Scientist: The target is a DUF4314 domain-containing protein from Bacillota: MKLPSKEKLEYLRSFYARGRIVVLGEMKDAQAPPPGTYGEIQGVDDAGNILVRWDNGSCLSLILDVDTFFIVKHRPEDIGK

The starting antibody Fv is: VH: QVQLQESGPGLVKPSETLSLTCTVSGFSIRSYFHHWVRQAPGKGLEWLGVILYTGTKYYNTPFTSRLTISVDTSKNQFSLKLSSVTAADTAVYYCARLPQGGLQHWGQGTLVTVSS VL: EIVLTQSPDFQSVTPKEKVTITCRASQSVVSNLHWYQQKPDQSPKLLIKHASTLQSGIPSRFSGSGSGTDFTLTINSLEAEDAATYYCQQGVSAEFTFGQGTKLEIK

Co-folded model of the target and the binder:
Amino acid sequence: MKLPSKEKLEYLRSFYARGRIVVLGEMKDAQAPPPGTYGEIQGVDDAGNILVRWDNGSCLSLILDVDTFFIVKHRPEDIGK
Amino acid sequence: QVQLQESGPGLVKPSETLSLTCTVSGFSIRSYFHHWVRQAPGKGLEWLGVILYTGTKYYNTPFTSRLTISVDTSKNQFSLKLSSVTAADTAVYYCARLPQGGLQHWGQGTLVTVSS
Amino acid sequence: EIVLTQSPDFQSVTPKEKVTITCRASQSVVSNLHWYQQKPDQSPKLLIKHASTLQSGIPSRFSGSGSGTDFTLTINSLEAEDAATYYCQQGVSAEFTFGQGTKLEIK
């Protein structure tokens, strides 16, 4: 297990900023939300994992380059408001 | 072994609707995101959209008004409809599947020609 | 929209030589950048995911590197069967985009 450099963490935290919306693809965890679950990024931890509050109530983190997810501009209902 | 196969008419008249179906075998369509990509003759790859088995979908912005992607989980299929086609919509249409980052599984592609 | 610009558009190459293809993103894609090979009349084939992870069954002469906006696909010691068009693709947002392609021909 190798921790990211301070420079890389600063970059990741800027890019995966709190408030951005993601949609989950695949996460290999028995407690993973279903594919297609939306979440809101809360931050990036010291290991470079992306902290997410999932709409199903889960708080499992995204592991960059392992879990599949996409950043989206809005949840579908937000667009239709 | 995962396989995707496109099916549908190879010739569509201008102003009509292009309609294609992708049949997935070897895995359940419930497991992954499924995509449509096209390639005009001699041109590059153009992403059209994605659908999940739940019906959640995202379209490439220029196609938002003309494109409908749908899924039929009981048949392990997903489909594309593109309305009001012109000659610019002539392309090889691919279905593809994303399980692992990047589009790992692709159909063979089907040429659709828009012509009178 | 994230625009991916490949360089060069076309390259005529000699077998056994090292080939480098670049992909530049108009804004950061972190490491969510993937490379595909497409031979004439065939579907695209995923070579490398997440900038540098070589896919199973792809020869080790292929490698990828980069992060952020600048990415490179390298073929160490080109083989004749590597004549194809190569595409980069970003998947960081739901609206995927592809580079315009780089065509390699054998001299």

Colleague: The structures and binding effects, however plausible, are computed rather than measured.

Scientist: Numbering each chain sequentially, with H: for heavy, L: for light and no prefix for the target, what does H:Y58L do?

Colleague: It is predicted to weaken binding. The CDR-H2 tyrosine hydrogen-bonds to Y38 and rests against Y38 and V72. Leucine cannot be placed reliably, but losing the hydroxyl and ring is a likely cost. The parent stays.

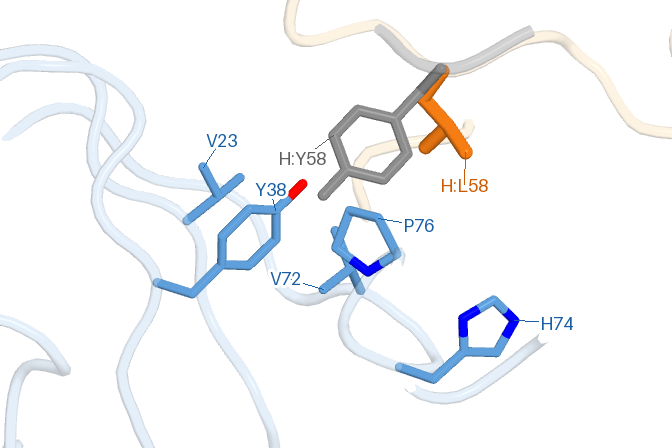
H:Y58L near Y38 and V72, with the old side chain gray, the new one orange and target residues blue. In every panel, a dashed line is a polar contact in that particular model; a bond that most other predictions lack is treated as absent in the text.

Scientist: What about L:S93V in CDR-L3?

Colleague: It is predicted to be neutral. Serine only grazes F70 and I71, while valine settles against I71. That added hydrophobic contact brings no evident benefit, so serine remains.

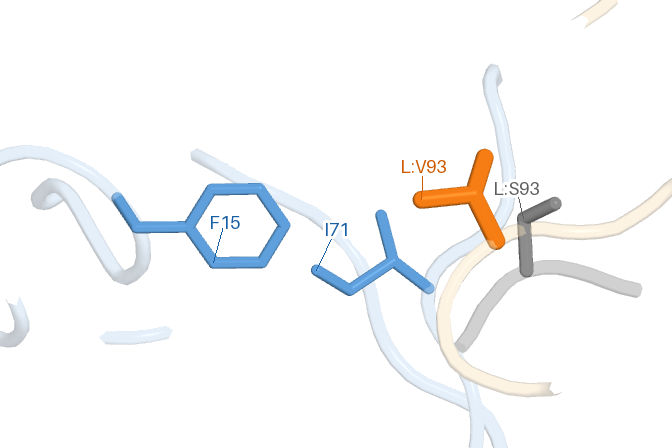
L:S93V beside target F15 and I71.

Scientist: And H:L98H together with L:V92W?

Colleague: Predicted affinity is lower, and both are dropped. In the parent, H:L98 in CDR-H3 lies against T68 and F70, while L:V92 touches F15 and shares a backbone hydrogen bond with I71. Neither replacement has a dependable modelled position. Histidine's polarity or tryptophan's bulk could be responsible.

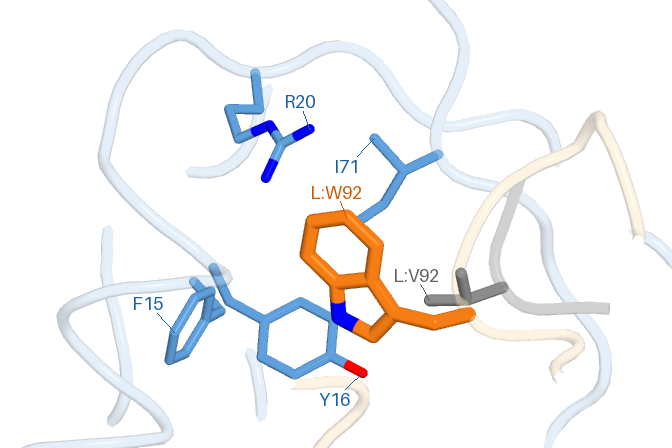
L:V92W with target F15, Y16, R20 and I71.

Scientist: How does H:F33S fare in CDR-H1?

Colleague: Predicted binding is about the same, so the parent stands. Phenylalanine covers L24, G25 and F70, whereas serine scarcely reaches F70. New hydrogen bonds, from H:T54 to the P35 backbone and from H:Q100 to the V66 backbone, may offset the lost packing.

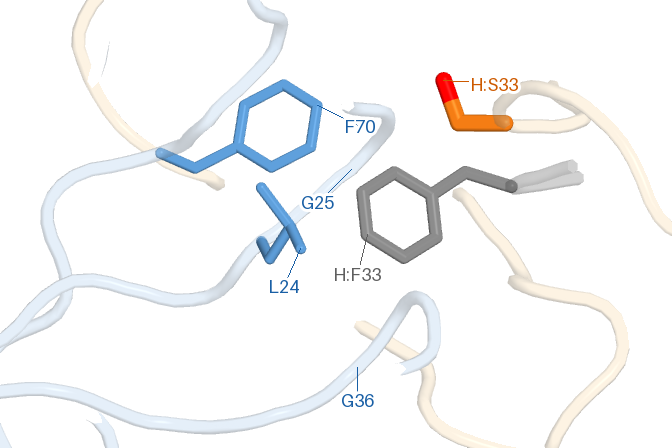
H:F33S facing target L24, G25 and F70.

Scientist: What happens with H:T56I plus L:S93T?

Colleague: The pair is predicted to strengthen binding, and this mutant becomes the parent. In CDR-H2, isoleucine keeps threonine's contact with Y38 and adds G36, perhaps because a larger nonpolar side chain fits against the exposed glycine. L:T93, like serine, only brushes F70 and I71. The visible change is at H:56, but neither mutation is tested alone.

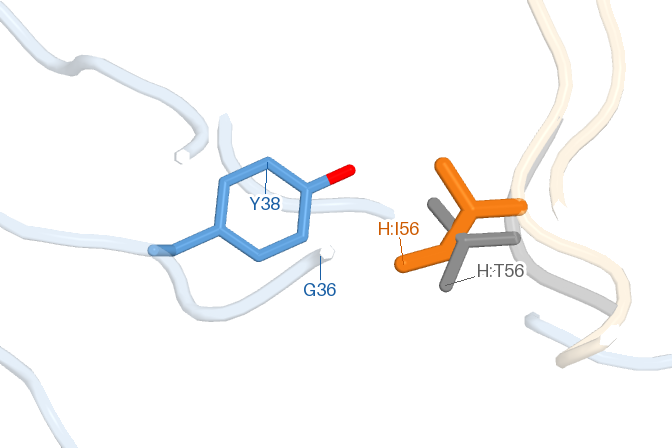
H:T56I beside target G36 and Y38.

Scientist: And L:V30I in CDR-L1?

Colleague: It is predicted to be deleterious. Valine nestles among Y11, F15 and Y16, on and just beyond a target helix. Isoleucine keeps those neighbors and adds L12, so no lost contact explains the result. The extra carbon may crowd this aromatic patch. Valine stays.

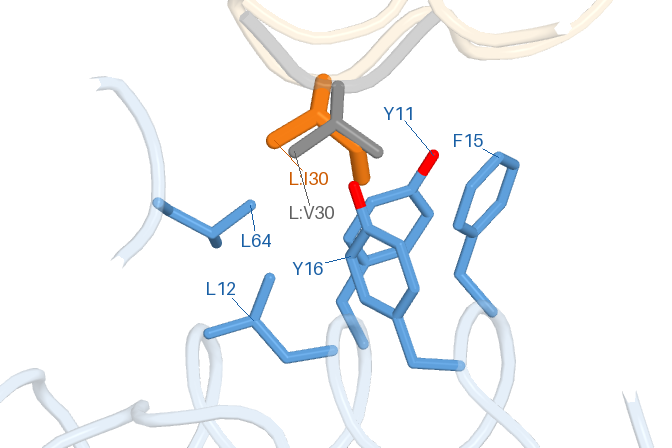
L:V30I among target Y11, L12, F15 and Y16.

Scientist: What about H:Y32R with L:H50L?

Colleague: Together they are predicted to destabilize the complex, and neither is kept. Arginine replaces tyrosine's packing against E26 with a salt bridge. In CDR-L2, leucine still touches D65 but cannot make histidine's hydrogen bond to its backbone, and the bond from L:S31 to D65 also disappears. Those polar losses may outweigh the new charge pair.

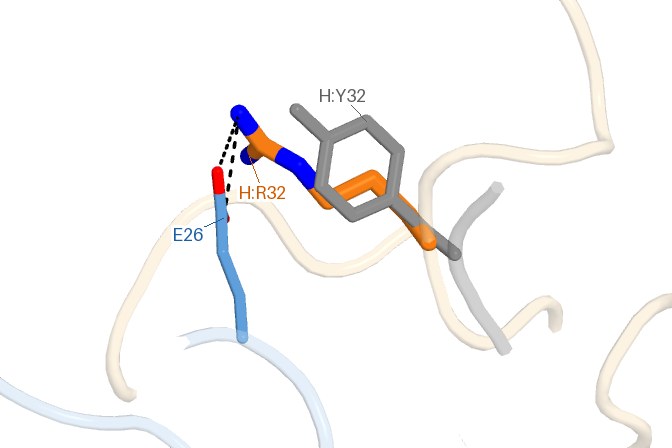
H:Y32R next to target E26.

Scientist: How do H:S31G and H:F33W do together?

Colleague: Predicted affinity is higher, so both enter the parent. H:31 hardly meets P35 either way. Tryptophan retains the contacts with G25 and F70, reaches V23 and hydrogen-bonds to the L24 backbone, although H:Y32 loses E26 and H:I56 loses Y38. A broad ring with an NH donor plausibly suits this strand, but the glycine may contribute too.

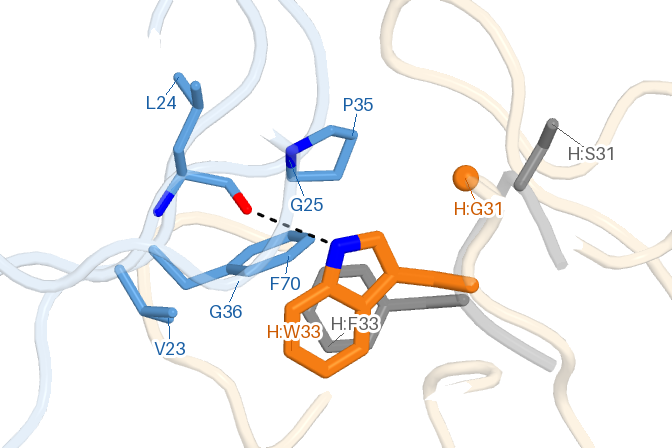
H:F33W and H:S31G with target V23, L24, G25, P35 and F70.

Scientist: What does H:Q100G do in CDR-H3?

Colleague: It is predicted to be beneficial and is carried forward. Glutamine leans on E26 and K28, while glycine only skims E26 and T68. Reduced contact doesn't explain a gain; possibly glycine lets the loop adopt a more favorable backbone shape.

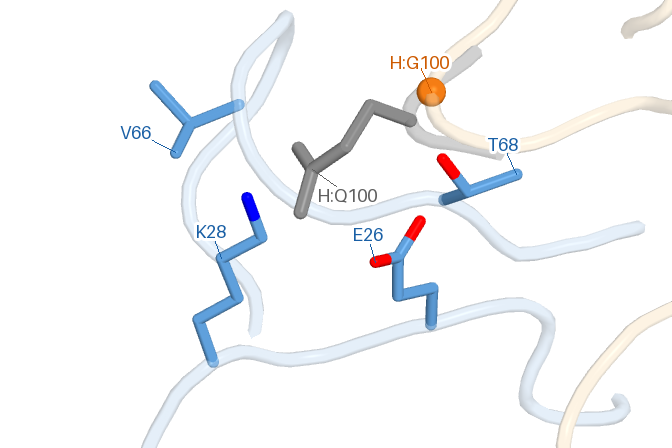
H:Q100G near target E26, K28 and T68.

Scientist: And H:L98W with H:G101S, in the same loop?

Colleague: This mutant is predicted to weaken binding greatly and is set aside. Tryptophan contacts F70, as leucine already does. The backbone hydrogen bond from H:G101 to T68 gives way to a faint touch, and H:W33 loses its bond to L24. Added bulk at either position may disturb the loop and its neighbors.

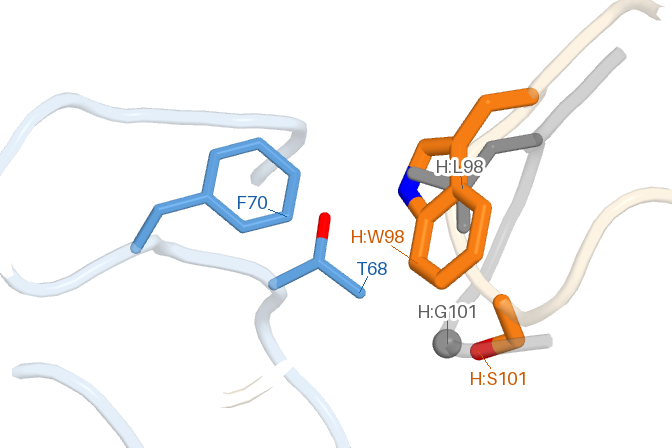
H:L98W and H:G101S beside target T68 and F70.

Scientist: What about H:L52I in CDR-H2?

Colleague: Predicted affinity is essentially unchanged. Both isomers offer a nonpolar surface to P35. H:I56 regains Y38 without a clear benefit, and the parent keeps leucine.

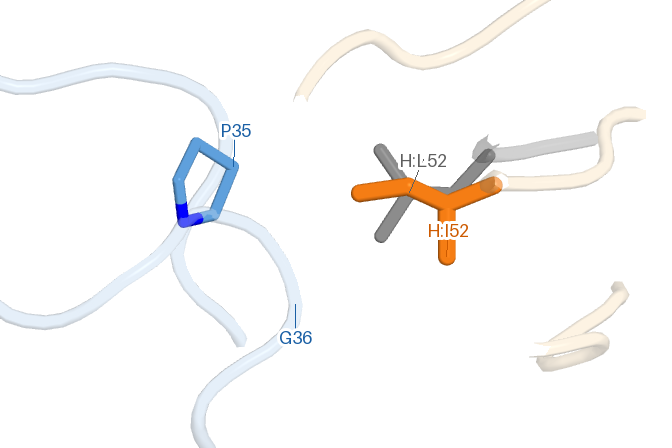
H:L52I near target P35 and G36.

Scientist: How does H:P99S fare in CDR-H3?

Colleague: It is predicted to stabilize the complex, giving a new parent. Proline and serine both make only marginal contact with E26, so the contacts offer no explanation. Removing proline's ring constraint might help the loop settle.

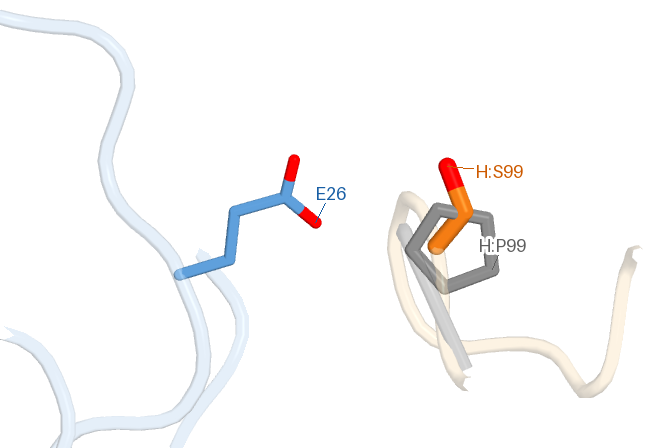
H:P99S near target E26.

Scientist: What happens with H:W33L and L:N32M?

Colleague: The combination is predicted to be deleterious, leaving the parent in place. H:W33 rests on V23, G25 and F70 and hydrogen-bonds to the L24 and G25 backbones; leucine retains only the G25 packing. L:A94 also loses F70. In CDR-L1, methionine reaches L64 and F69 where asparagine has no stable contact, but that apparently cannot compensate.

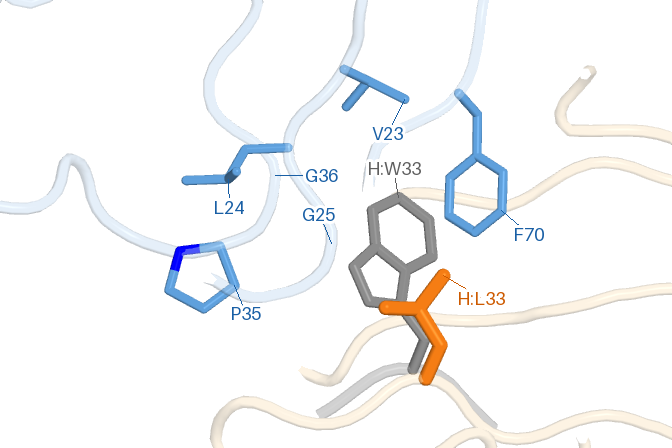
H:W33L facing target V23, L24, G25 and F70.

Scientist: And H:W33G with H:L98V?

Colleague: Predicted affinity is far lower, and both are discarded. Glycine gives up tryptophan's packing and hydrogen bonds, scarcely touching G25. Valine loses leucine's hold on F70 and only grazes E26 and T68. Nearby, H:L52 shifts from P35 to G36, H:Y53 meets P35 and H:Y32 meets E26, which seems a poor exchange for two side chains covering F70.

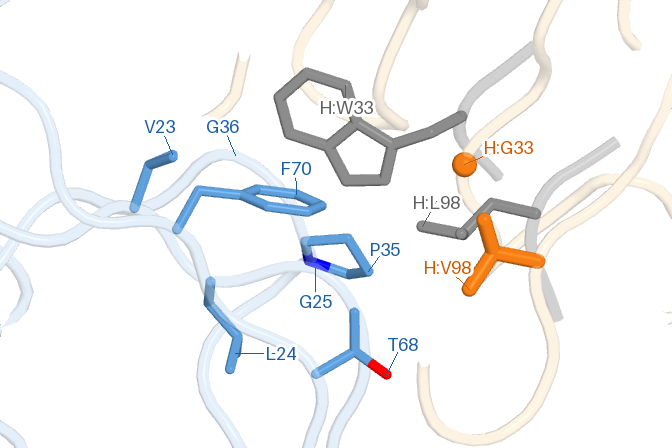
H:W33G and H:L98V with target V23, G25, T68 and F70.

Scientist: What about H:W33H with H:I56L?

Colleague: They are predicted to destabilize the complex severely, so neither is kept. Histidine preserves the L24 hydrogen bond and packing against G25 and F70, but loses V23 and the G25 bond. Leucine contacts Y38 instead of G36, which H:L52 picks up. L:A94 trades F70 for a backbone bond with I71. The smaller, more polar ring may fill the site poorly, though its effect cannot be separated from that of H:I56L.

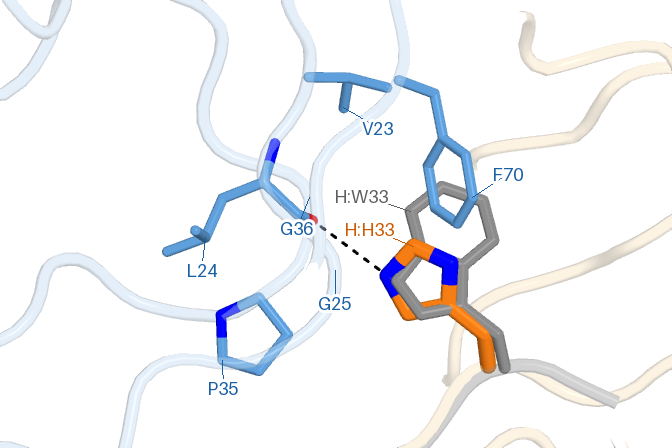
H:W33H beside target V23, L24, G25 and F70.

Scientist: And L:N32M alone?

Colleague: It is predicted to be neutral, and asparagine stays. Methionine again gains L64 and F69, while H:W33 loses contact with F70. This points to H:W33L as the likely liability in the earlier double mutant.

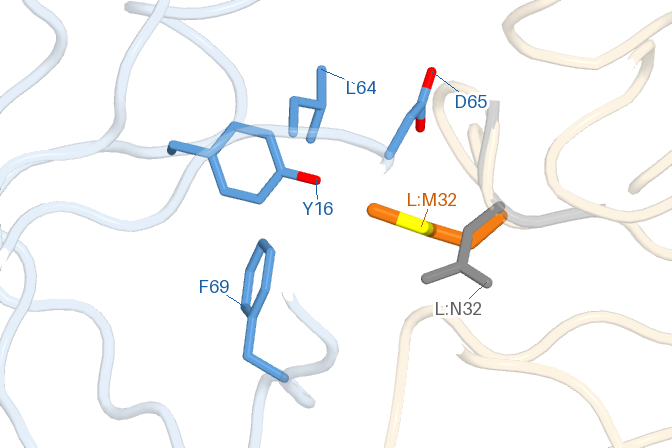
L:N32M among target Y16, L64, D65 and F69.

Scientist: Which design comes out best overall?

Colleague: The one carrying H:S31G, H:F33W, H:T56I, H:P99S, H:Q100G and L:S93T, with predicted affinity far higher than the start's and a confidently modelled interface. Its sequence is: VH: QVQLQESGPGLVKPSETLSLTCTVSGFSIRGYWHHWVRQAPGKGLEWLGVILYTGIKYYNTPFTSRLTISVDTSKNQFSLKLSSVTAADTAVYYCARLSGGGLQHWGQGTLVTVSS VL: EIVLTQSPDFQSVTPKEKVTITCRASQSVVSNLHWYQQKPDQSPKLLIKHASTLQSGIPSRFSGSGSGTDFTLTINSLEAEDAATYYCQQGVTAEFTFGQGTKLEIK

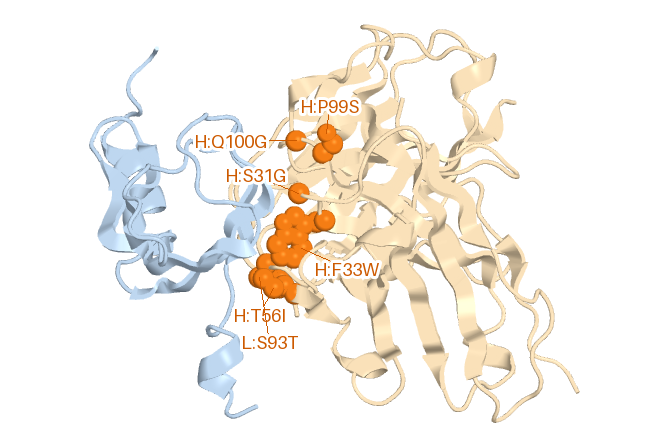
The final complex, with the target pale blue, the binder pale orange and side chains that differ from the start as orange spheres.

Scientist: So what does this target want from a binder?

Colleague: The predictions favor nonpolar cover over its strands, combined with hydrogen bonds to its backbone. Tryptophan at H:33 supplies both, and every mutant replacing it has lower predicted affinity, though each carries a second mutation. H:L98, L:A94 and L:F96 join it around F70. In CDR-H3 they favor small residues at H:99 to H:101, where the two glycines in the final model bond through their backbones to E26 and T68. In CDR-H2 they favor leucine or isoleucine at H:52 against P35, probably isoleucine at H:56 against G36, and tyrosine at H:58 bonding to Y38.

On the light chain, they favor compact valines at L:30 and L:92 against the aromatic patch around F15, with polar partners retained: L:S28 for Y11, and L:S31 and L:H50 for D65. They argue against enlarging L:30, adding bulk to CDR-H3 or sacrificing the D65 hydrogen bonds. Extra contact alone, as with L:S93V or L:N32M, need not raise predicted affinity.